The binder covers a stretch of β-sheet on its target, where leucine, isoleucine, valine and aromatic side chains lie exposed. Charged and polar loops rim this patch, and a helix borders one side. The target is a bacterial protein containing a Phage-Barnase-EndoU-ColicinE5/D-RelE like nuclease 3 domain, and the binder is a helical minibinder of 64 residues.

Target sequence: MVTDILPENILFEVEDVFGKKVRTTKSYWQKIKTDKHRELKFEFQDVIRTLQNPDEVNLSVRDKYIRLFFKNFERETLIVLVKYLNDHGFVVTVYQTTKAKRKGEKLWPK

Starting binder sequence: SRLRRAIDDGVEAIRRAPESGGPEDVVGAFREAARRIHRLGRFTPRERRHYRRTFEMVEEMRQN

Predicted complex (target, then binder):
Amino acid sequence: MVTDILPENILFEVEDVFGKKVRTTKSYWQKIKTDKHRELKFEFQDVIRTLQNPDEVNLSVRDKYIRLFFKNFERETLIVLVKYLNDHGFVVTVYQTTKAKRKGEKLWPK
Amino acid sequence: SRLRRAIDDGVEAIRRAPESGGPEDVVGAFREAARRIHRLGRFTPRERRHYRRTFEMVEEMRQN
């Protein structure tokens, strides 16, 4: 089982639509969820859904190792920002918006 | 500590970027935070462990 080999603080590590392992930690997720300046209405399972079945993924125009995953939900779009190093990616941040401006090369759908 | 403050400032800047901009401003905030943390120089193994677990957003991917 994948969970048997995860380091203690890893919340999840999943393959994204590109076949790359993407992860975040429990401590970092808590910062995302509990920061008083932020009301994230999504759970980490929604992040996994966005990584594995996004509506669109764009290459950042500012950093070629960053991909922006977009998934439309009923009222808002969830954006997951992933930084890749070799074959692995890390969730840099997650947020929701009613307006999602897309720039850069579209990597998904093909 | 300077490291903790730099990490906290970076996380806050990344979090606030969507309020004043779009996804590329979030990328910019992350890159700036990474640069500032890098300028603090070398970190002890203990700091690198805490940095990885507490502040995955900026330096952890480089640490490996």

All structures and outcomes here are computed predictions, and none is a measurement. Each mutant is made from the best design so far and compared with it. Mutations are always in the binder.

## Mutant 1: positions 25 and 60

Changing aspartate 25 to tyrosine and glutamate 60 to leucine gives a large predicted loss. In the starting design, Asp25 forms a salt bridge with target Arg62, and Glu60 rests against target Phe90. The mutant cannot be placed reliably on the target. Tyrosine cannot replace the charge pair, a plausible cost, although either mutation could be responsible.

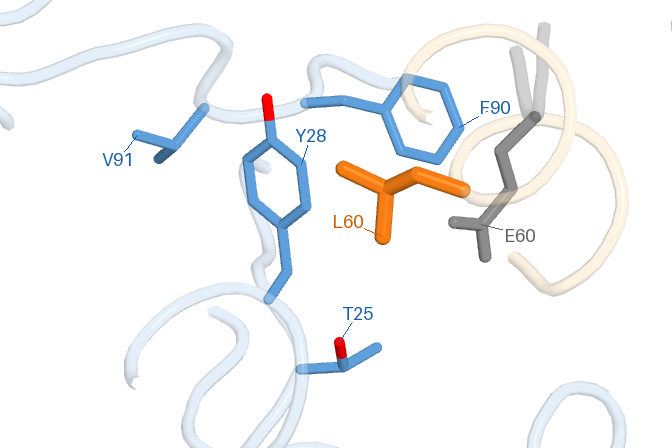
Glutamate 60 to leucine near target Tyr28 and Phe90, with the old side chain gray, the new one orange and target residues blue. Dashes in these pictures mark polar contacts in a single prediction; the text counts only contacts that most of the models share.

## Mutant 2: positions 15, 31 and 64

Arginine 15 to serine, arginine 31 to tyrosine and asparagine 64 to leucine together rank worse. Arg15 and Arg31 pair with target Asp35 and Asp63, respectively, while Asn64 only grazes the target. No dependable pose emerges, and the removal of both positive charges may be why.

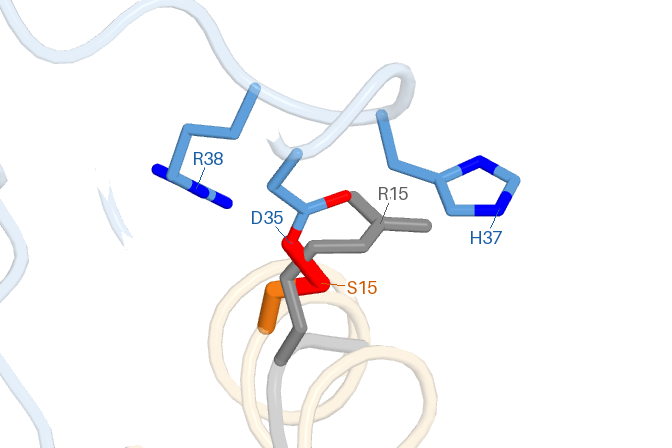
Arginine 15 to serine, beside target Asp35, His37 and Arg38.

## Mutant 3: position 18

Proline 18 to methionine is far superior by the score. Pro18, in helix 1, touches target Tyr95, whereas Met18 also reaches target Arg38 and Thr93. A longer, flexible side chain probably fits this edge of the sheet better. The binder shifts as well, bringing its Pro23 against target Ile79 and drawing its Ile14 off Thr93. Met18 is carried forward.

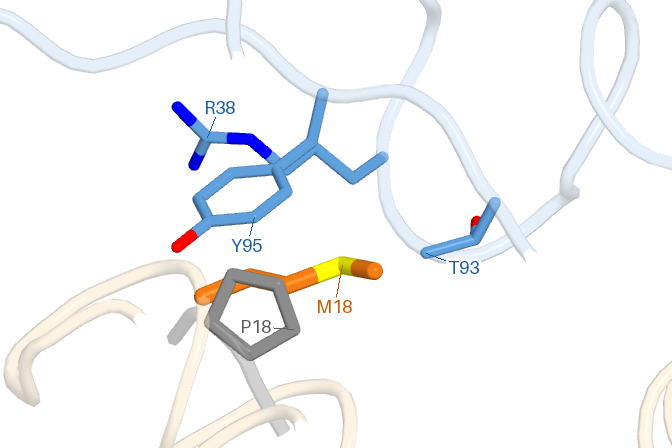
Proline 18 to methionine, with target Arg38, Thr93 and Tyr95.

## Mutant 4: positions 30, 59 and 62

A predicted loss follows from phenylalanine 30 to histidine, glutamate 59 to aspartate and arginine 62 to tyrosine. In a shifted pose, His30 keeps the contacts of Phe30 with target Val92 and Thr93, though its polar ring may suit them less. Asp59 loses the contact with target Tyr28, and binder Tyr62 gives up a salt bridge to target Asp35. Any of these could contribute.

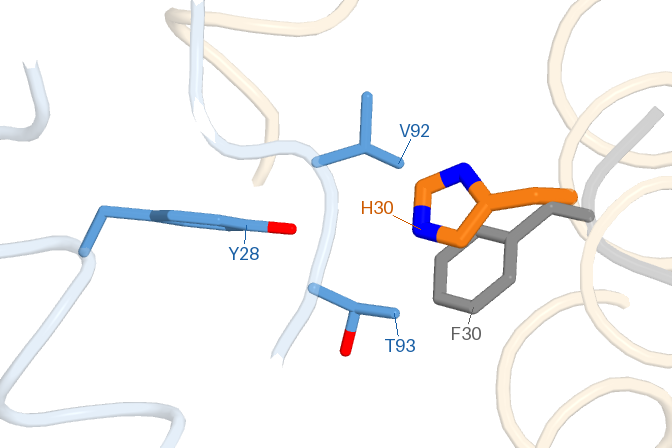
Phenylalanine 30 to histidine, with target Tyr28, Val92 and Thr93.

## Mutant 5: positions 30 and 63

With phenylalanine 30 to serine and glutamine 63 to histidine, the design ranks far worse. The binder moves, and the small, polar Ser30 makes no lasting contact where Phe30 covers target Val92 and Thr93. Residue 63, in the binder's tail, leaves target Lys31 and only brushes target Lys83. Lost hydrophobic packing is a likely cause, but it is not tested alone.

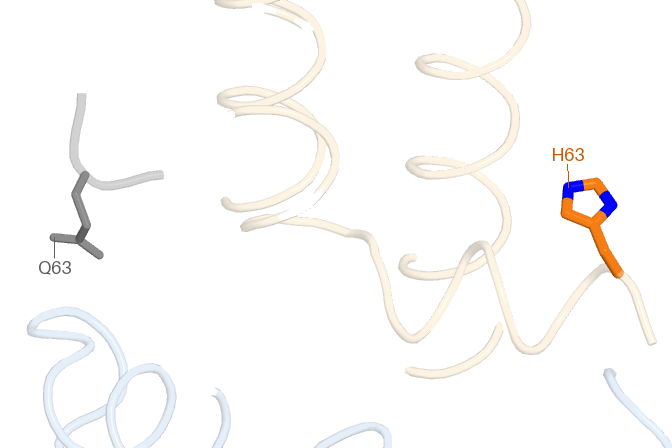
Glutamine 63 to histidine, with the old binder laid onto the new pose and no target residue near enough to draw.

## Mutant 6: positions 27, 31 and 55

Valine 27 to alanine, arginine 31 to lysine and phenylalanine 55 to leucine are together far inferior by the score. Before mutation, Val27 contacts target Ile66 and Leu81, Arg31 pairs with target Asp63, and Phe55 lies on target Ile66, Lys83 and Val92. The mutant has no reliable placement. Each replacement keeps the broad chemistry but is smaller, which suggests that size matters in at least one of these places.

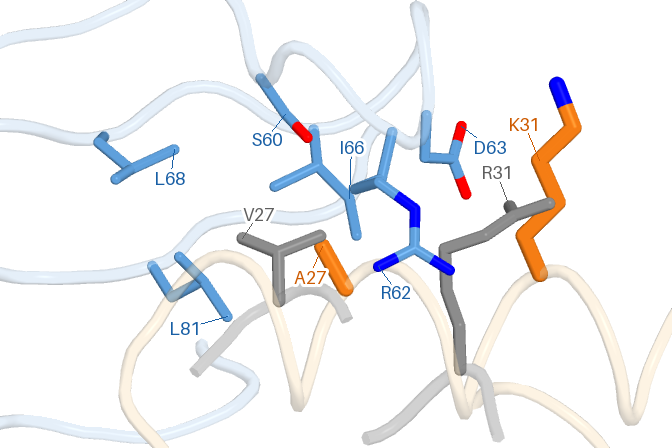
Valine 27 to alanine and arginine 31 to lysine, near target Arg62, Asp63, Ile66 and Leu81.

## Mutant 7: positions 15, 24 and 30

Combining arginine 15 to valine, glutamate 24 to leucine and phenylalanine 30 to leucine brings a large predicted loss. Glu24, early in helix 2, hydrogen bonds to target Ser60 and the backbone of target Val61, which a leucine side chain cannot do. The contacts of Arg15 with target His37 and of Phe30 with the sheet are also at risk, but the new pose is too uncertain to read.

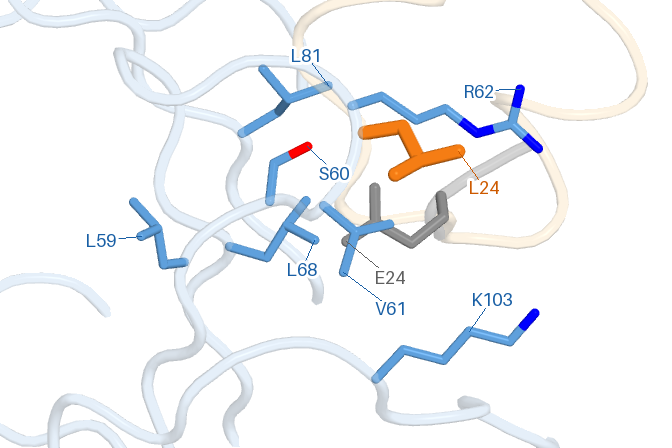
Glutamate 24 to leucine, laid onto the earlier pose beside target Ser60, Val61 and Arg62.

## Mutant 8: position 62

Arginine 62 to tyrosine, on its own, ranks far worse. The binder's Arg62, in helix 4, forms a salt bridge with target Asp35, and the mutant finds no trustworthy pose. That charge pair may help orient this version of the binder. Mutant 4 contains the same mutation and loses less, so its cost seems to depend on the surrounding sequence.

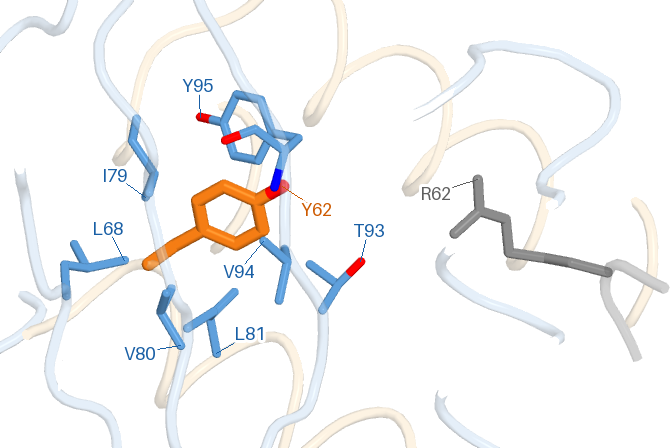
Binder arginine 62 to tyrosine, laid onto the earlier pose, with target Leu68, Ile79, Leu81 and Tyr95.

## Mutant 9: positions 31 and 55

The pairing of arginine 31 to glutamate with phenylalanine 55 to glutamine is inferior by the score. Glu31 puts a negative charge beside target Asp63, replacing a salt bridge with probable repulsion. Gln55 keeps none of the packing that Phe55 makes with target Ile66, Lys83 and Val92. The binder shifts and its Glu56 pairs with target Lys31, apparently without making up the difference.

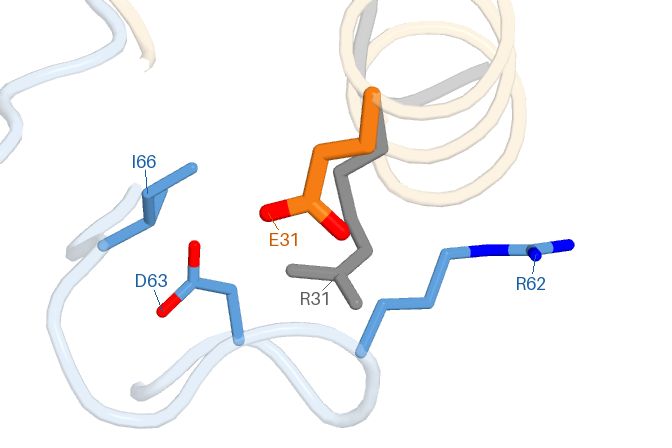
Arginine 31 to glutamate, with target Arg62, Asp63 and Ile66.

## Mutant 10: positions 11 and 53

Valine 11 to serine with arginine 53 to proline produces a large predicted gain. Position 11 has little contact before or after. Arg53 touches target Leu85, whereas Pro53, in a shifted pose, sits against Ser27, Tyr28 and Lys31 of the target helix. Binder Glu56 gains hydrogen bonds to target Thr25 and Ser27, while Phe55 leaves target Ile66 and Lys83. The compact, uncharged proline may let helix 4 settle against the target helix, though Ser11 could share the credit. Both mutations are carried forward.

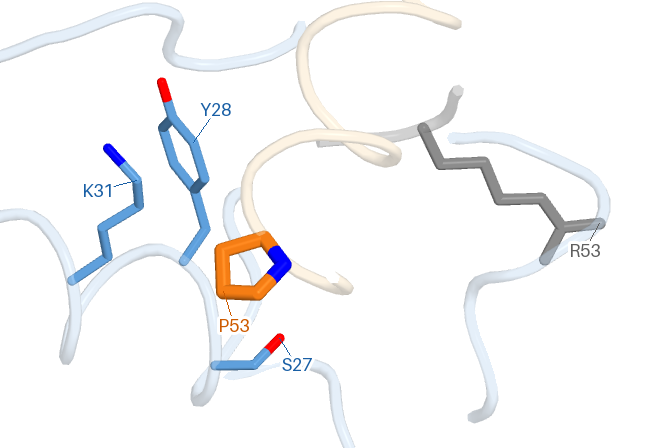
Arginine 53 to proline near target Ser27, Tyr28 and Lys31, with the old binder laid onto the new pose.

## Mutant 11: positions 18 and 60

Methionine 18 to arginine and glutamate 60 to alanine leave the ranking about level. Arg18 still touches target Tyr95 and adds a salt bridge with target Asp35, but it loses target Thr93 and sits near the positive target Arg38. These effects may cancel. Ala60 touches target Phe90 just as Glu60 does, suggesting that this contact needs no carboxylate. The best design so far is unchanged.

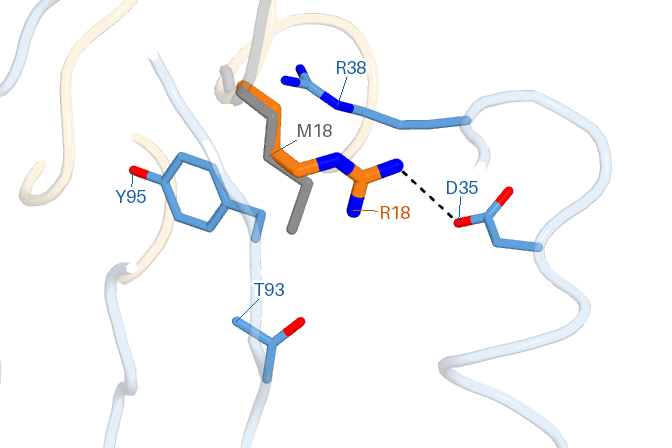
Methionine 18 to arginine, among target Asp35, Arg38, Thr93 and Tyr95.

## Mutant 12: positions 23, 59 and 61

The mutant carrying proline 23 to tyrosine, glutamate 59 to isoleucine and methionine 61 to tyrosine ranks far worse. Pro23 nestles against target Leu68, Phe70 and Lys101, Glu59 touches target Met1, and Met61 lies on target Ile66 and Val92. Bulky rings may not fit at 23 or 61, but without a credible pose this remains an inference.

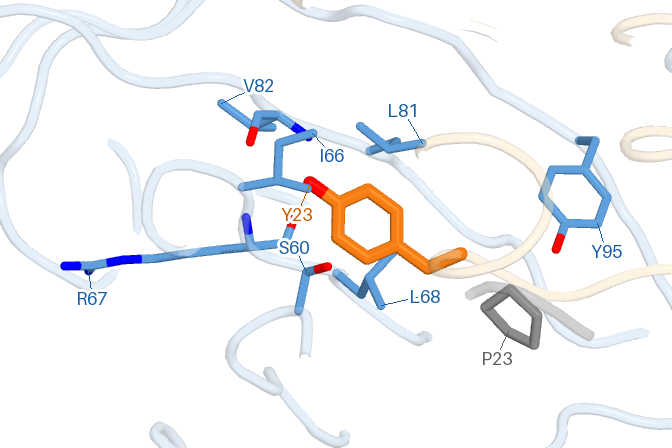
Proline 23 to tyrosine, laid onto the earlier pose, with target Ile66, Leu68, Leu81 and Tyr95.

## Mutant 13: positions 24, 25 and 26

Glutamate 24 to aspartate, aspartate 25 to proline and valine 26 to methionine give a large predicted loss. The mutant's placement is uncertain, so only the old contacts guide us. The shorter Asp24 may fall short of target Ser60 and Val61. Pro25 cannot pair with target Arg62, and Met26 adds bulk where valine already meets target Tyr95.

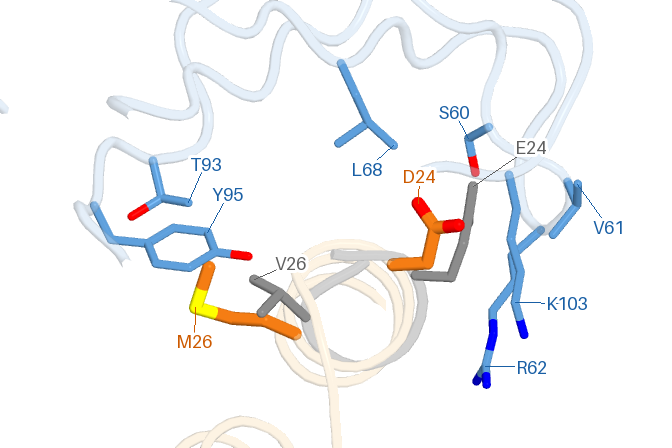
Glutamate 24 to aspartate and valine 26 to methionine, laid onto the earlier pose near target Ser60, Val61, Arg62 and Tyr95.

## Mutant 14: positions 18 and 53

Methionine 18 to tyrosine plus proline 53 to tyrosine is inferior by the score. Tyr18 keeps contact with target Arg38 and Tyr95 and hydrogen bonds to target Thr93. Tyr53 retains only Lys31 on the target helix, and binder Glu56 loses its hydrogen bonds to target Thr25 and Ser27. The lost contacts point toward position 53, although a rigid ring at 18 may also carry a cost.

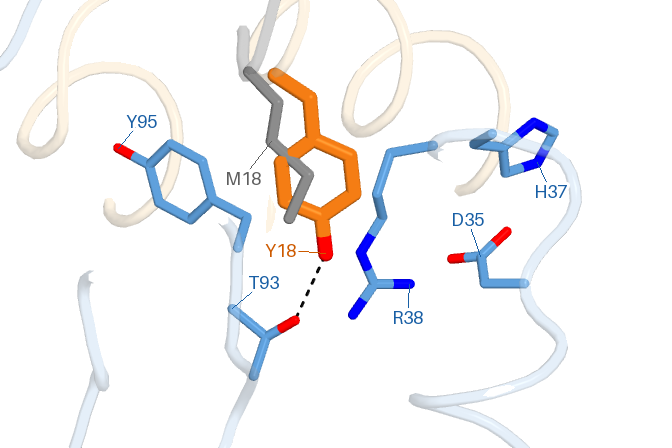
Methionine 18 to tyrosine, with target Arg38, Thr93 and Tyr95.

## Mutant 15: positions 18, 23 and 24

Methionine 18 to tyrosine, proline 23 to asparagine and glutamate 24 to tryptophan rank far worse together. No convincing complex is predicted. Asparagine is probably a poor partner for the hydrophobic target Leu68 and Phe70, and tryptophan lacks the carboxylate that Glu24 offers target Ser60 and Val61. The share due to Tyr18 is unknown.

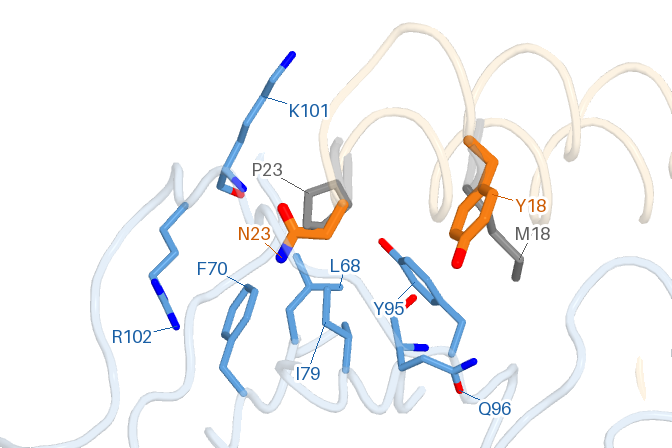
Methionine 18 to tyrosine and proline 23 to asparagine, laid onto the earlier pose near target Leu68, Phe70, Ile79 and Tyr95.

## Mutant 16: positions 22, 59 and 60

With glycine 22 to aspartate, glutamate 59 to aspartate and glutamate 60 to alanine, the design ranks better. Gly22, in the loop before helix 2, scarcely meets the target. Asp22 lies against target Lys101 and forms a salt bridge with target Lys103, while binder Gly21 gains a backbone hydrogen bond to Lys101. An acid plausibly suits this lysine-rich loop. However, helix 4 changes too: Asp59 lets go of target Met1, and Ala60 stays on target Phe90 while its backbone bonds to target Lys83. The credit cannot be divided, and all three mutations are carried forward.

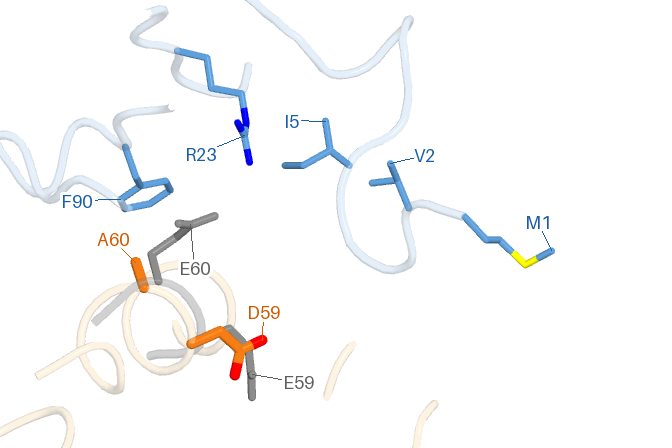
Glutamate 60 to alanine and glutamate 59 to aspartate, with target Met1, Arg23 and Phe90.

## Mutant 17: position 56

Glutamate 56 to isoleucine is essentially tied by the score. Ile56 gives up the hydrogen bond to target Thr25, keeps contact with target Phe90 and adds target Tyr28. Nonpolar packing appears to compensate for the polar bond. The best design so far keeps Glu56.

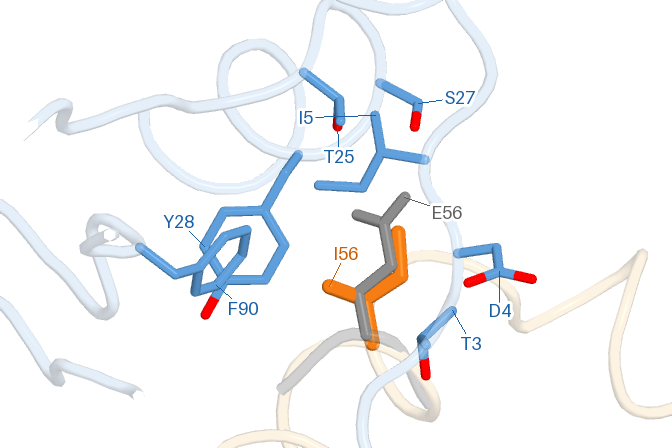
Glutamate 56 to isoleucine, with target Thr25, Tyr28 and Phe90.

## Mutant 18: positions 22 and 61

Aspartate 22 to glycine with methionine 61 to alanine causes a large predicted loss. The salt bridge to target Lys103 disappears, along with the backbone bond from binder Gly21 to target Lys101. Ala61 keeps its backbone bond to target Lys83 but no longer reaches target Ile66 and Val92. Both sites probably contribute, and neither mutation is kept.

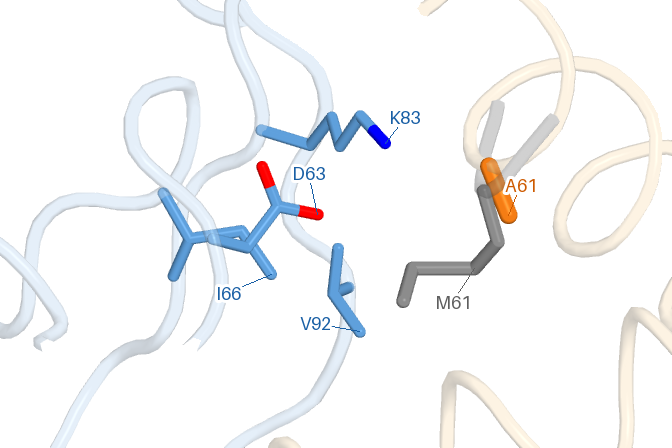
Methionine 61 to alanine, with target Ile66, Lys83 and Val92.

## What this target wants from a binder

The best design overall is mutant 16, which ranks far better than the start and has a confidently predicted interface. It differs from the start by Ser11, Met18, Asp22, Pro53, Asp59 and Ala60.

Final binder sequence: SRLRRAIDDGSEAIRRAMESGDPEDVVGAFREAARRIHRLGRFTPRERRHYRPTFEMVDAMRQN

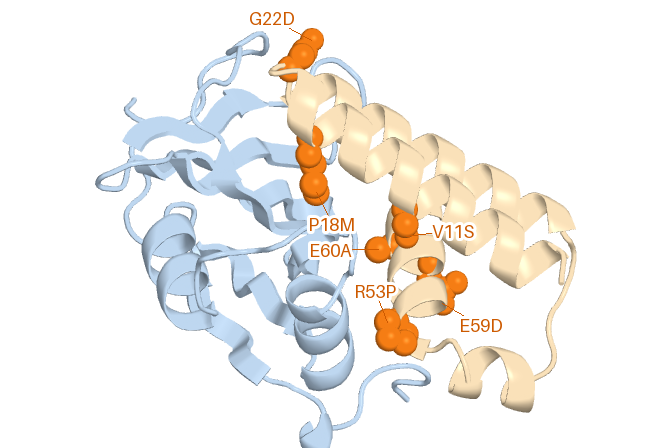
The whole final complex, with the target pale blue, the binder pale orange and side chains that differ from the start as orange spheres.

The predictions favor nonpolar side chains across the target's sheet. Binder Pro23 covers target Leu68, Phe70 and Ile79, while Val26, Val27, Phe30 and Met61 together cover target Ile66, Leu81, Val92, Thr93 and Tyr95. At position 18 they favor a long, flexible residue, and methionine there is the only gain isolated by a single mutation. Against the target helix, the better designs carry a compact proline at 53.

Around the rim, the predictions favor complementary polar groups: Asp22 for target Lys103, Asp25 for target Arg62, Arg31 for target Asp63, and Glu24 for target Ser60 and Val61. Positions 56 and 60 look more permissive, accepting isoleucine and alanine, respectively.

The predictions weigh against shrinking the nonpolar residues at 27, 30 and 61, putting large rings at 23 or 53, replacing Glu24, and removing or reversing paired charges. Most of these warnings come from combined mutations, so they are firmer as a pattern than at any one position.